# Designing a minibinder for a Porticoccaceae sulfurtransferase

The target is a sulfurtransferase from a Porticoccaceae bacterium, possibly a single domain of it.

Target sequence: MVNSNKNLKKLDSWNSHVAEAFADELQIAFQEEHLEIVKLARSFFDEYGFSPSLRPLCKYIALNLETKKANGLYLNKLFPGSPAKNIAYIAGIPKPKNCL

Starting binder: QEEEEEEAEEFFDALDDDLLDDGNASRADLIMSALFSLIIKYEKKKKRLKKNGGSAEAIERIERKIRELIEIMRRIVEANEQEQ

Predicted starting complex, target first:
């Protein structure tokens, strides 16, 4: 399976099995803690029309899940390196924009 | 007039808070984060207004501000995409 979401729309044919395959490409051992974050990233995209960067995603997690998971340290443990980019890849949503 | 000045101050307060928290975020990421924080504040204000029996016109004014903020965020995202 290949995620080619370079500035493209959300992948509609997506489920937990697809997400696990994408996580495997990033060498991330996909678990339920990853899935709940990835689902929230997709929900964010559905609600606002763009992919969340790290800070907006954390605020969204605090609002819709748990504040103790709403920080960069927690997200970097689950999605090492570039958390917002890796989350978007696994979620099948476009890469978040971090450059102006 | 006073609502516009308060909104601007809230935006800059949220931006300053984000800068103090992280230290390494890009300028665009900080601006997007501050805009989203403002959306959250307006969503909460709308919820309180509905609970307190606020007028439909007051609620609609808040909804319009939320839509304007979302549109600003979308334009920033679109501008970055076209520059790549």

Every structure and outcome here is computed rather than measured, and reflects a model's judgment of the interface.

## The binder's second and third helices

The first candidate swaps isoleucine 40 to valine in helix 2 and arginine 74 to proline in helix 3. The pair is expected to hurt. The model cannot place either this candidate or the starting binder on the target with confidence, so there are no contacts to compare. Proline tends to disrupt a helix and valine favors one less than isoleucine does, but neither swap can be singled out. The starting binder remains the baseline.

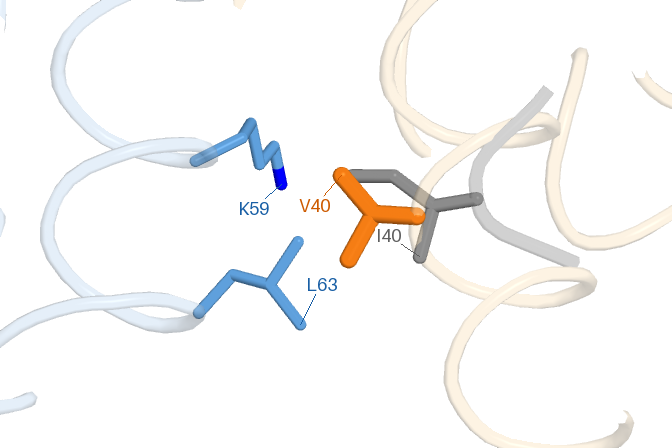
Isoleucine 40 to valine near the target's Lys59 and Leu63, with the old side chain in gray, the new one in orange and target residues in blue. Throughout, dashed lines are the polar contacts of just the one model drawn; the text goes by what most predictions agree on, which may be fewer bonds.

Swapping isoleucine 70 to threonine, in helix 3, is expected to help. The binder now settles into a defined pose, with Thr70 resting against the target's Tyr48. Threonine keeps a branched shape but is smaller and more polar, which may suit a spot beside a tyrosine ring. With no reliable earlier pose to compare, that explanation is tentative. This candidate becomes the baseline.

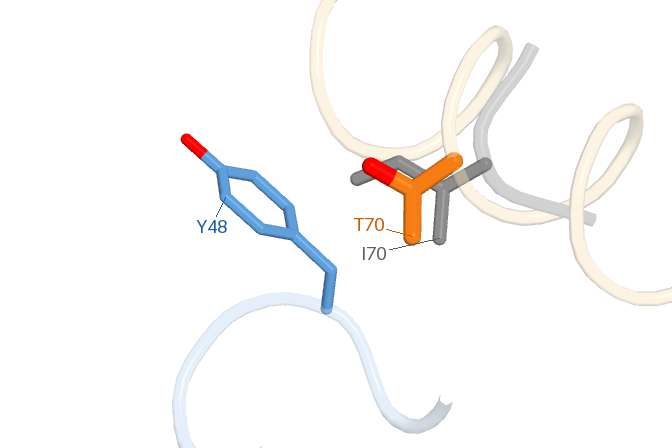
Isoleucine 70 to threonine, beside the target's Tyr48.

The next candidate makes two swaps in helix 2, isoleucine 40 to methionine and lysine 44 to glutamine. Together they are expected to hurt badly. In the baseline, Ile40 lies against the target's Lys59 and Leu63, and Lys44 also leans on Leu63. After the swaps the model no longer finds a dependable pose. A more flexible side chain at 40 and a shorter one at 44 may loosen this greasy patch, though their effects cannot be separated. Both are dropped.

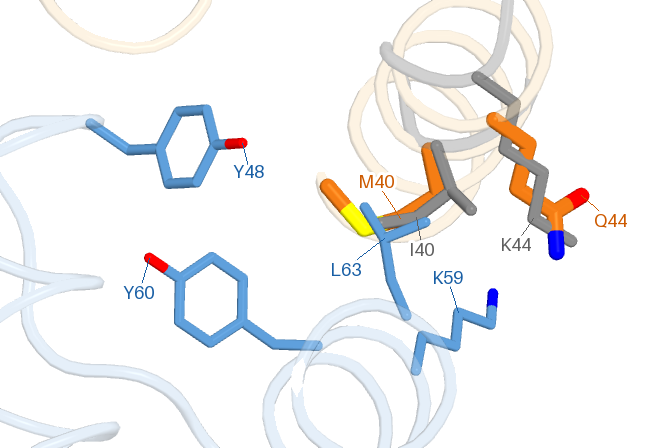
Isoleucine 40 to methionine and lysine 44 to glutamine, with the target's Tyr48, Lys59, Tyr60 and Leu63.

## Helix 2 along the target's Arg55 to Tyr60

Changing phenylalanine 36 to isoleucine, in the middle of helix 2, is expected to hurt. The phenylalanine ring nestles among the target's Phe44, Tyr48, Pro56, Lys59 and Tyr60, a pocket rich in aromatic rings. Isoleucine still reaches Phe44, Pro56 and Tyr60 but misses Tyr48 and Lys59.

The pose also shifts. The binder's Asp29 and Leu30 find new contacts around the target's Ser53, Arg55 and Pro56, while its Ser37 and Ile40 let go of the target's Lys59 and its Glu43 loses a hydrogen bond to the target's Tyr48. A shorter, branched side chain seems to fill the pocket less well, and Phe36 stays.

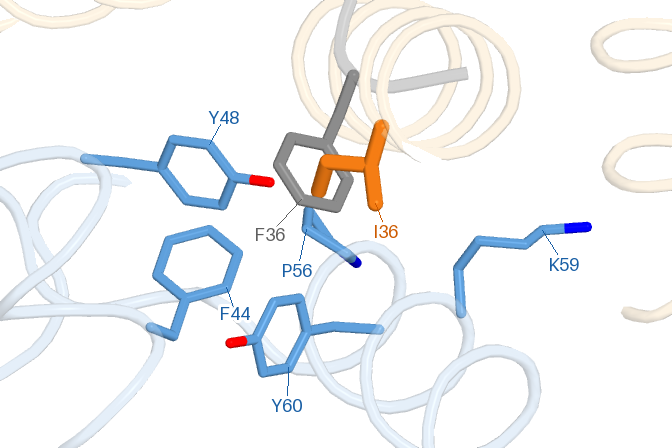
Phenylalanine 36 to isoleucine, among the target's Phe44, Tyr48, Pro56, Lys59 and Tyr60.

Near the start of helix 2, aspartate 29 to proline is also expected to hurt. Asp29 touches the target's Asn98, whereas proline touches the neighboring Cys99. Elsewhere, the binder's Asp18 loses its packing and salt bridge with the target's Arg55, and Phe36 loses touch with the target's Tyr60. Proline removes a negative charge and constrains the backbone, either of which could disturb the fit near that arginine. The baseline keeps its aspartate.

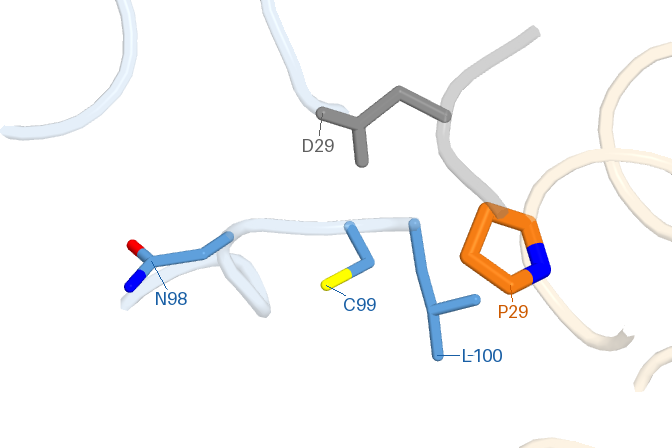
Aspartate 29 to proline, near the target's Asn98, Cys99 and Leu100.

A candidate with phenylalanine 36 to methionine is expected to hurt as well. Methionine reaches all the same target residues, so the contacts alone do not explain the result. A flexible chain probably pays more to hold one shape than a rigid ring does, and it offers less flat surface to the surrounding aromatics. The swap is set aside.

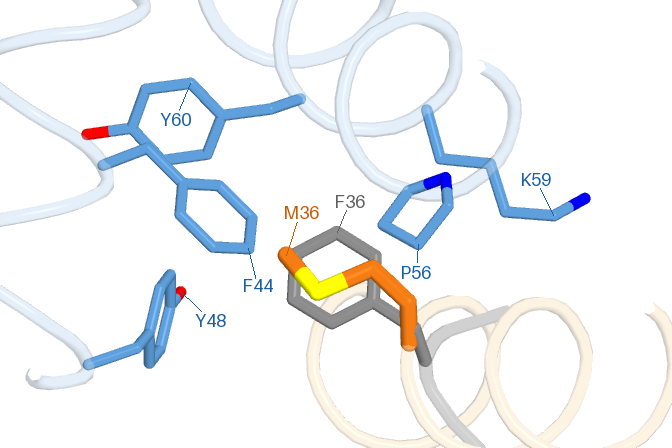
Phenylalanine 36 to methionine, with the target's Phe44, Tyr48, Pro56, Lys59 and Tyr60.

One position along, serine 37 to threonine is expected to make little difference. Ser37 both touches the target's Lys59 and forms a hydrogen bond with it. Threonine keeps the touch without the bond, which suggests that this bond contributes little here or that the added methyl group compensates. The baseline is unchanged.

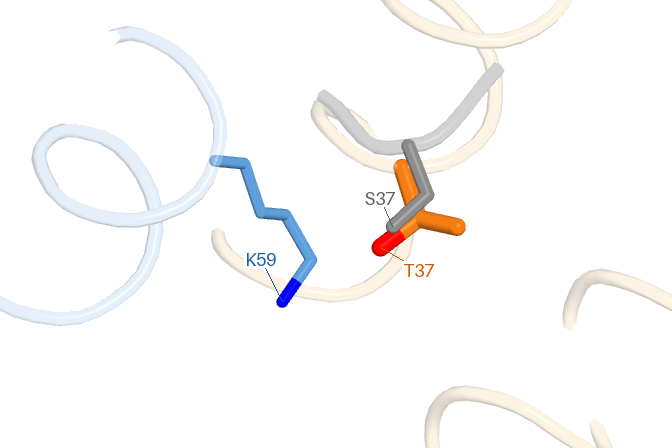
Serine 37 to threonine, next to the target's Lys59.

Swapping serine 33 to glycine, a turn earlier in helix 2, is expected to help. Serine sits against the target's Arg55, while glycine instead makes a backbone hydrogen bond to the target's Lys59. The binder's Asp29 also gains hydrogen bonds to the target's Ser53 and the backbone of Arg55, and packs against that arginine.

There are losses farther along the helix, where Glu43 gives up its hydrogen bond to the target's Tyr48 and Lys44 leaves the target's Leu63. Glycine usually costs a helix some stability, but having no side chain may let this end of the helix sit closer to the target. Gly33 joins the baseline.

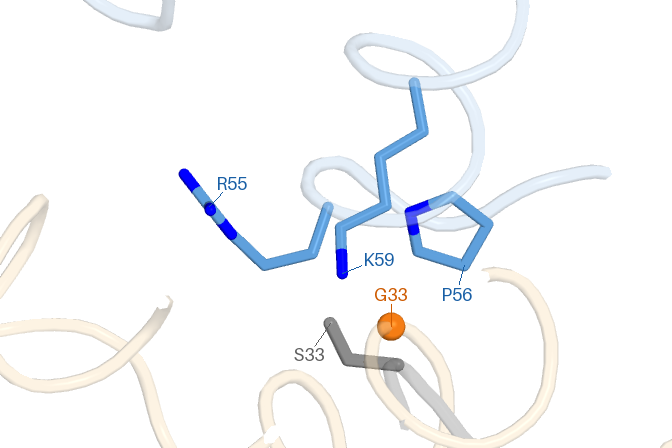
Serine 33 to glycine, facing the target's Arg55, Pro56 and Lys59.

## Helix 1 and the interface from Glu47 to Arg55 of the target

The next candidate combines alanine 8 to phenylalanine in helix 1 with glutamate 43 to lysine in helix 2. This combination is expected to help. Neither residue at position 8 has a lasting contact with the target. Glu43, however, holds a negative charge close to the target's negative Glu47, and lysine replaces that repulsion with a salt bridge while adding a hydrogen bond to the target's Tyr48.

The charge reversal is the more visible explanation, but Phe8 could act through the binder's own fold, and neither swap is tested alone. Both are carried forward.

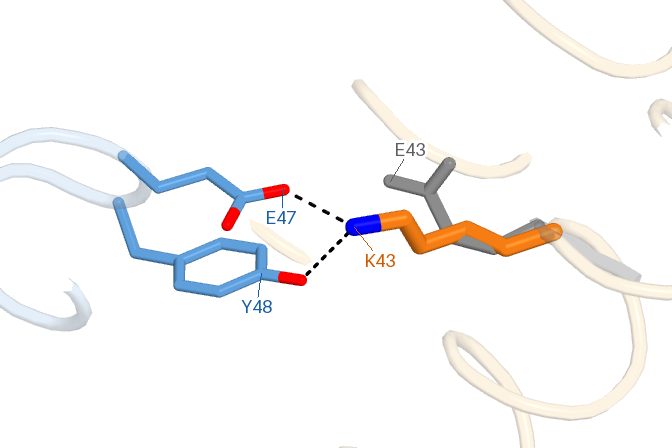
Glutamate 43 to lysine, beside the target's Glu47 and Tyr48.

On this new baseline, phenylalanine 36 to methionine is again expected to hurt. The side chain keeps the same neighbors in the pocket. In helix 3, the binder's Met73 gains contact with the target's Tyr48, while its Asn80 loses contact with the target's Lys97. That small exchange gives no clear explanation, and the missing ring remains the likelier cause. Phe36 is retained.

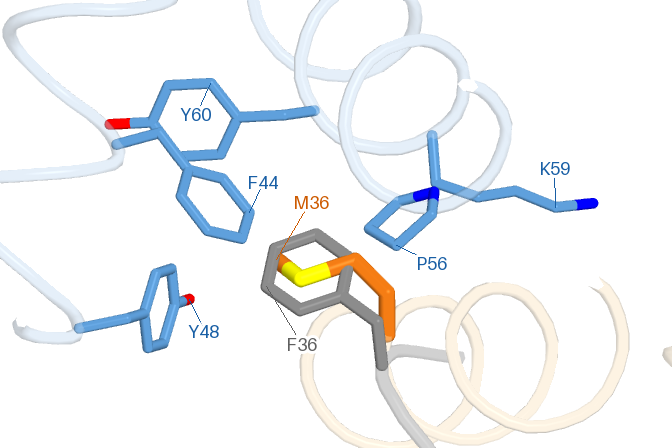
Phenylalanine 36 to methionine, surrounded by the target's Phe44, Tyr48, Pro56, Lys59 and Tyr60.

Changing glycine 33 to histidine is expected to hurt considerably. The backbone hydrogen bond to the target's Lys59 disappears, and histidine only grazes the target's Arg55 and Leu100. The binder moves, and Asp29 loses its hydrogen bonds to the target's Ser53 and Arg55 along with its packing on Arg55. New contacts from the binder's Lys43 to the target's Leu63, and from its Arg74 to the backbone of the target's Glu47, do not make up for this. The ring appears too bulky for such a close approach, so glycine stays.

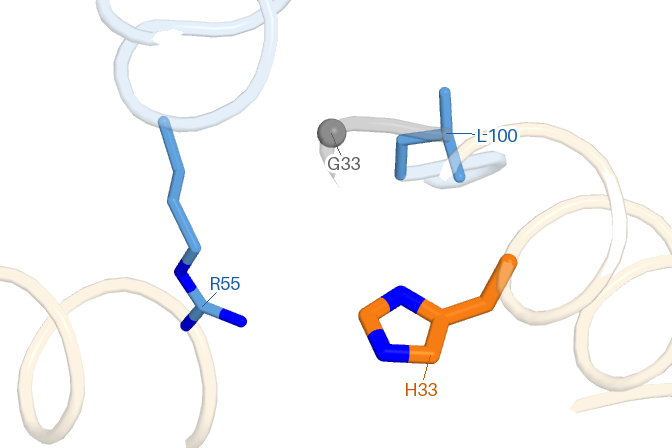
Glycine 33 to histidine near the target's Arg55 and Leu100, with the old binder laid onto the new pose.

Back in helix 1, leucine 15 to isoleucine is expected to help. Neither side chain makes steady contact with the target, so the effect is presumably indirect. The binder's Asp21 gains a salt bridge with the target's Arg55, while its Ile39 and Thr70 come away from the target's Tyr48. Moving the side chain's branch point may adjust how helix 1 sits within the binder and bring Asp21 into reach. Ile15 enters the baseline.

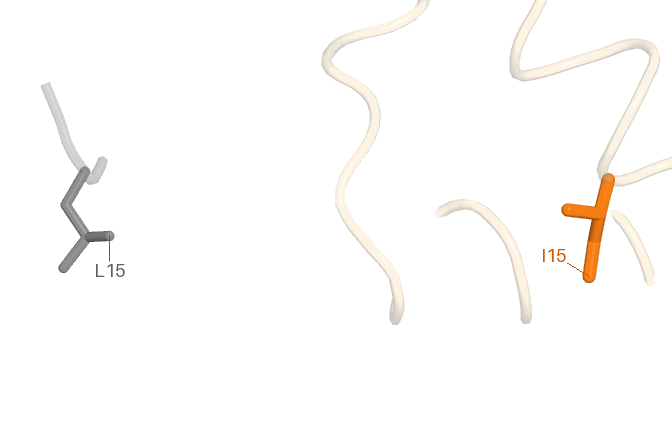
Leucine 15 to isoleucine, with the old binder laid onto the new pose and no target residue close enough to draw.

## The target-facing side of helix 2

Lengthening aspartate 29 to glutamate is expected to hurt. Asp29 forms hydrogen bonds to the target's Ser53 and the Arg55 backbone, and lies against the target's Leu54, Arg55 and Leu100. Glutamate keeps most of this and even adds a hydrogen bond to the Leu54 backbone, but it loses Leu100. The charge is unchanged, so the longer, more flexible chain may simply fit this compact site less well. An extra hydrogen bond does not guarantee a better prediction, and the swap is dropped.

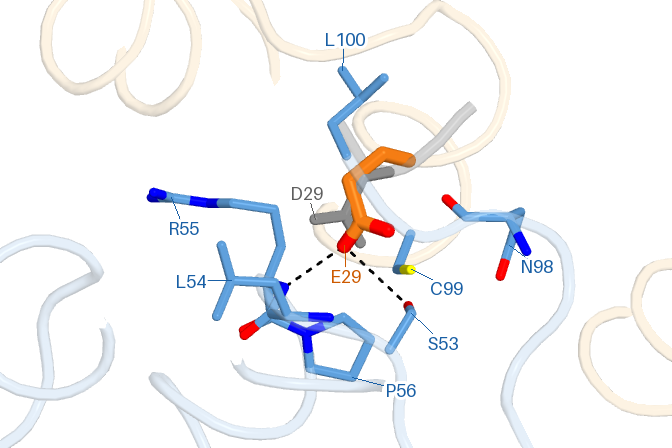
Aspartate 29 to glutamate, with the target's Ser53, Leu54, Arg55, Pro56 and Leu100 among the residues drawn.

Reverting glycine 33 to serine is expected to hurt a great deal. In this baseline glycine only brushes the target's Arg55, Pro56 and Lys59, and serine likewise brushes Arg55 and Lys59, but the whole pose shifts. The binder's Asp18 and Asp21 lose their salt bridges with the target's Arg55, and Asp29 loses its hydrogen bond to the target's Ser53.

In exchange, the binder's Met32 meets the target's Phe50, and Ile39 and Thr70 return to the target's Tyr48. Even a small side chain at 33 seems to push the binder away from its polar contacts around Arg55. The baseline keeps Gly33.

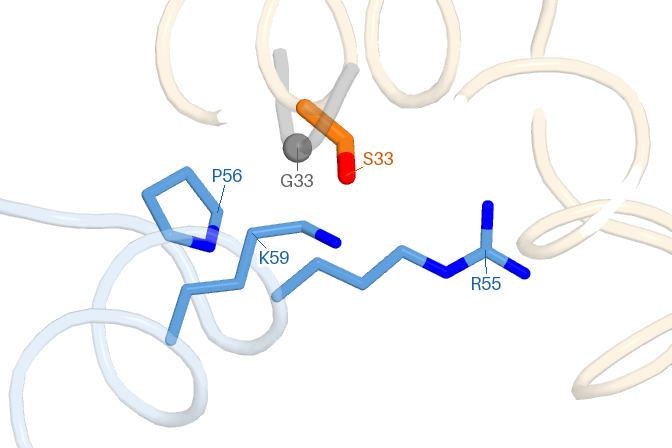
Glycine 33 to serine, facing the target's Arg55, Pro56 and Lys59.

Swapping phenylalanine 36 to arginine is expected to hurt severely. Where phenylalanine sits snugly in the aromatic pocket, arginine leaves the model without a trustworthy pose. Burying a positive charge among largely nonpolar side chains, and next to the target's positive Lys59, is probably too costly. The swap is not kept.

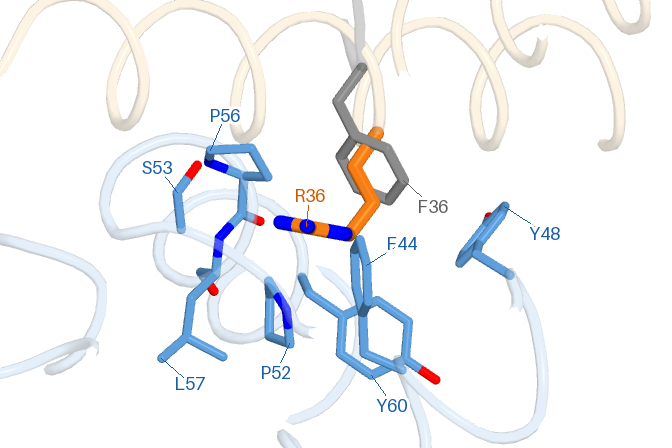
Phenylalanine 36 to arginine, laid onto the earlier design's pose, with the target's Phe44, Tyr48, Pro56 and Tyr60 among the residues drawn.

Tried on the present baseline, phenylalanine 36 to methionine is expected to hurt sharply. Methionine once more touches the same pocket residues. The binder's Met32 gains the target's Phe50, and its Ile39 and Thr70 gain the target's Tyr48, but Asp29 loses the target's Leu54 and Met73 loses the target's Pro56. The same gains accompany the reversion to Ser33, so they may mark a less favorable seating, although the contacts do not explain the size of the drop. Phe36 stays.

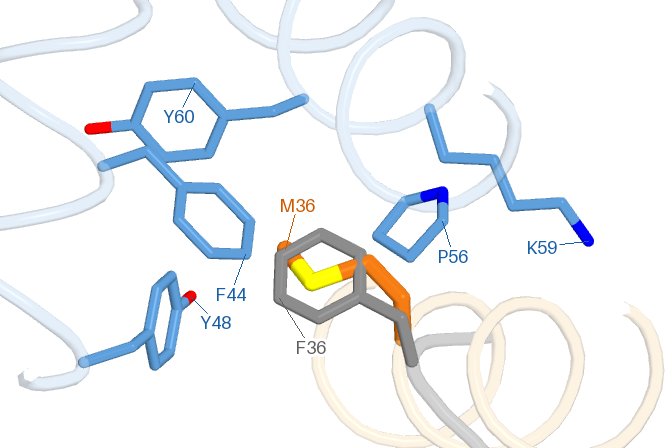
Phenylalanine 36 to methionine, amid the target's Phe44, Tyr48, Pro56, Lys59 and Tyr60.

## The whole interface

The best design carries alanine 8 to phenylalanine, leucine 15 to isoleucine, serine 33 to glycine, glutamate 43 to lysine and isoleucine 70 to threonine. It is predicted to bind far better than the starting binder, and the model places it with confidence.

Final binder: QEEEEEEFEEFFDAIDDDLLDDGNASRADLIMGALFSLIIKYKKKKKRLKKNGGSAEAIERIERKIRELTEIMRRIVEANEQEQ

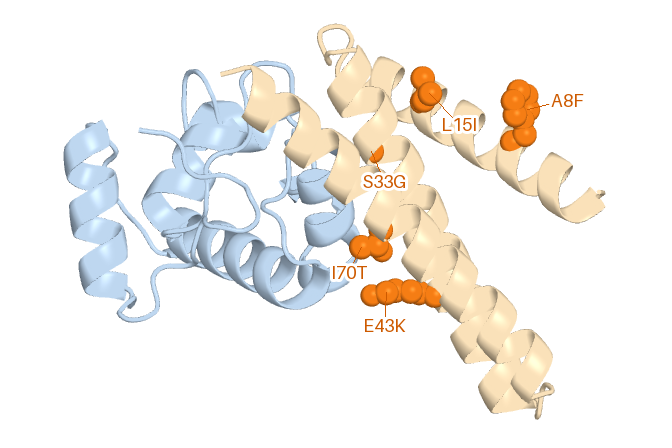
The final complex, with the target in pale blue, the binder in pale orange and the side chains that differ from the start as orange spheres.

The predictions favor an interface built around helix 2, with phenylalanine at 36 filling the pocket formed by the target's Phe44, Tyr48, Pro56, Lys59 and Tyr60. Beside it they favor glycine at 33, apparently to leave room, and a short acidic side chain at 29 to reach the target's Ser53 and the Arg55 backbone. Position 37 accepts serine or threonine. Isoleucine at 40 covers the target's Leu63 and lysine at 43 pairs with the target's Glu47, though both are tested only alongside other swaps.

The flanking helices supply support. In helix 1, Asp18 and Asp21 form salt bridges with the target's Arg55, and Asp18 also pairs with the target's Lys59. In helix 3, Met73 and Val77 cover the target's Phe50, Arg74 forms a hydrogen bond to the target's Tyr48 backbone, and Asn80 and Glu81 lie against the target's Lys97. Ile15 and Thr70 are each favored over the original residue despite having no steady target contact in the final pose.

The predictions argue against replacing the ring at 36 with a branched, flexible or charged side chain, adding a side chain at 33, or putting proline or a longer acid at 29. A negative charge facing the target's Glu47 is probably best avoided too, as is extra packing on the target's Tyr48 that comes at the expense of the polar contacts around its Arg55.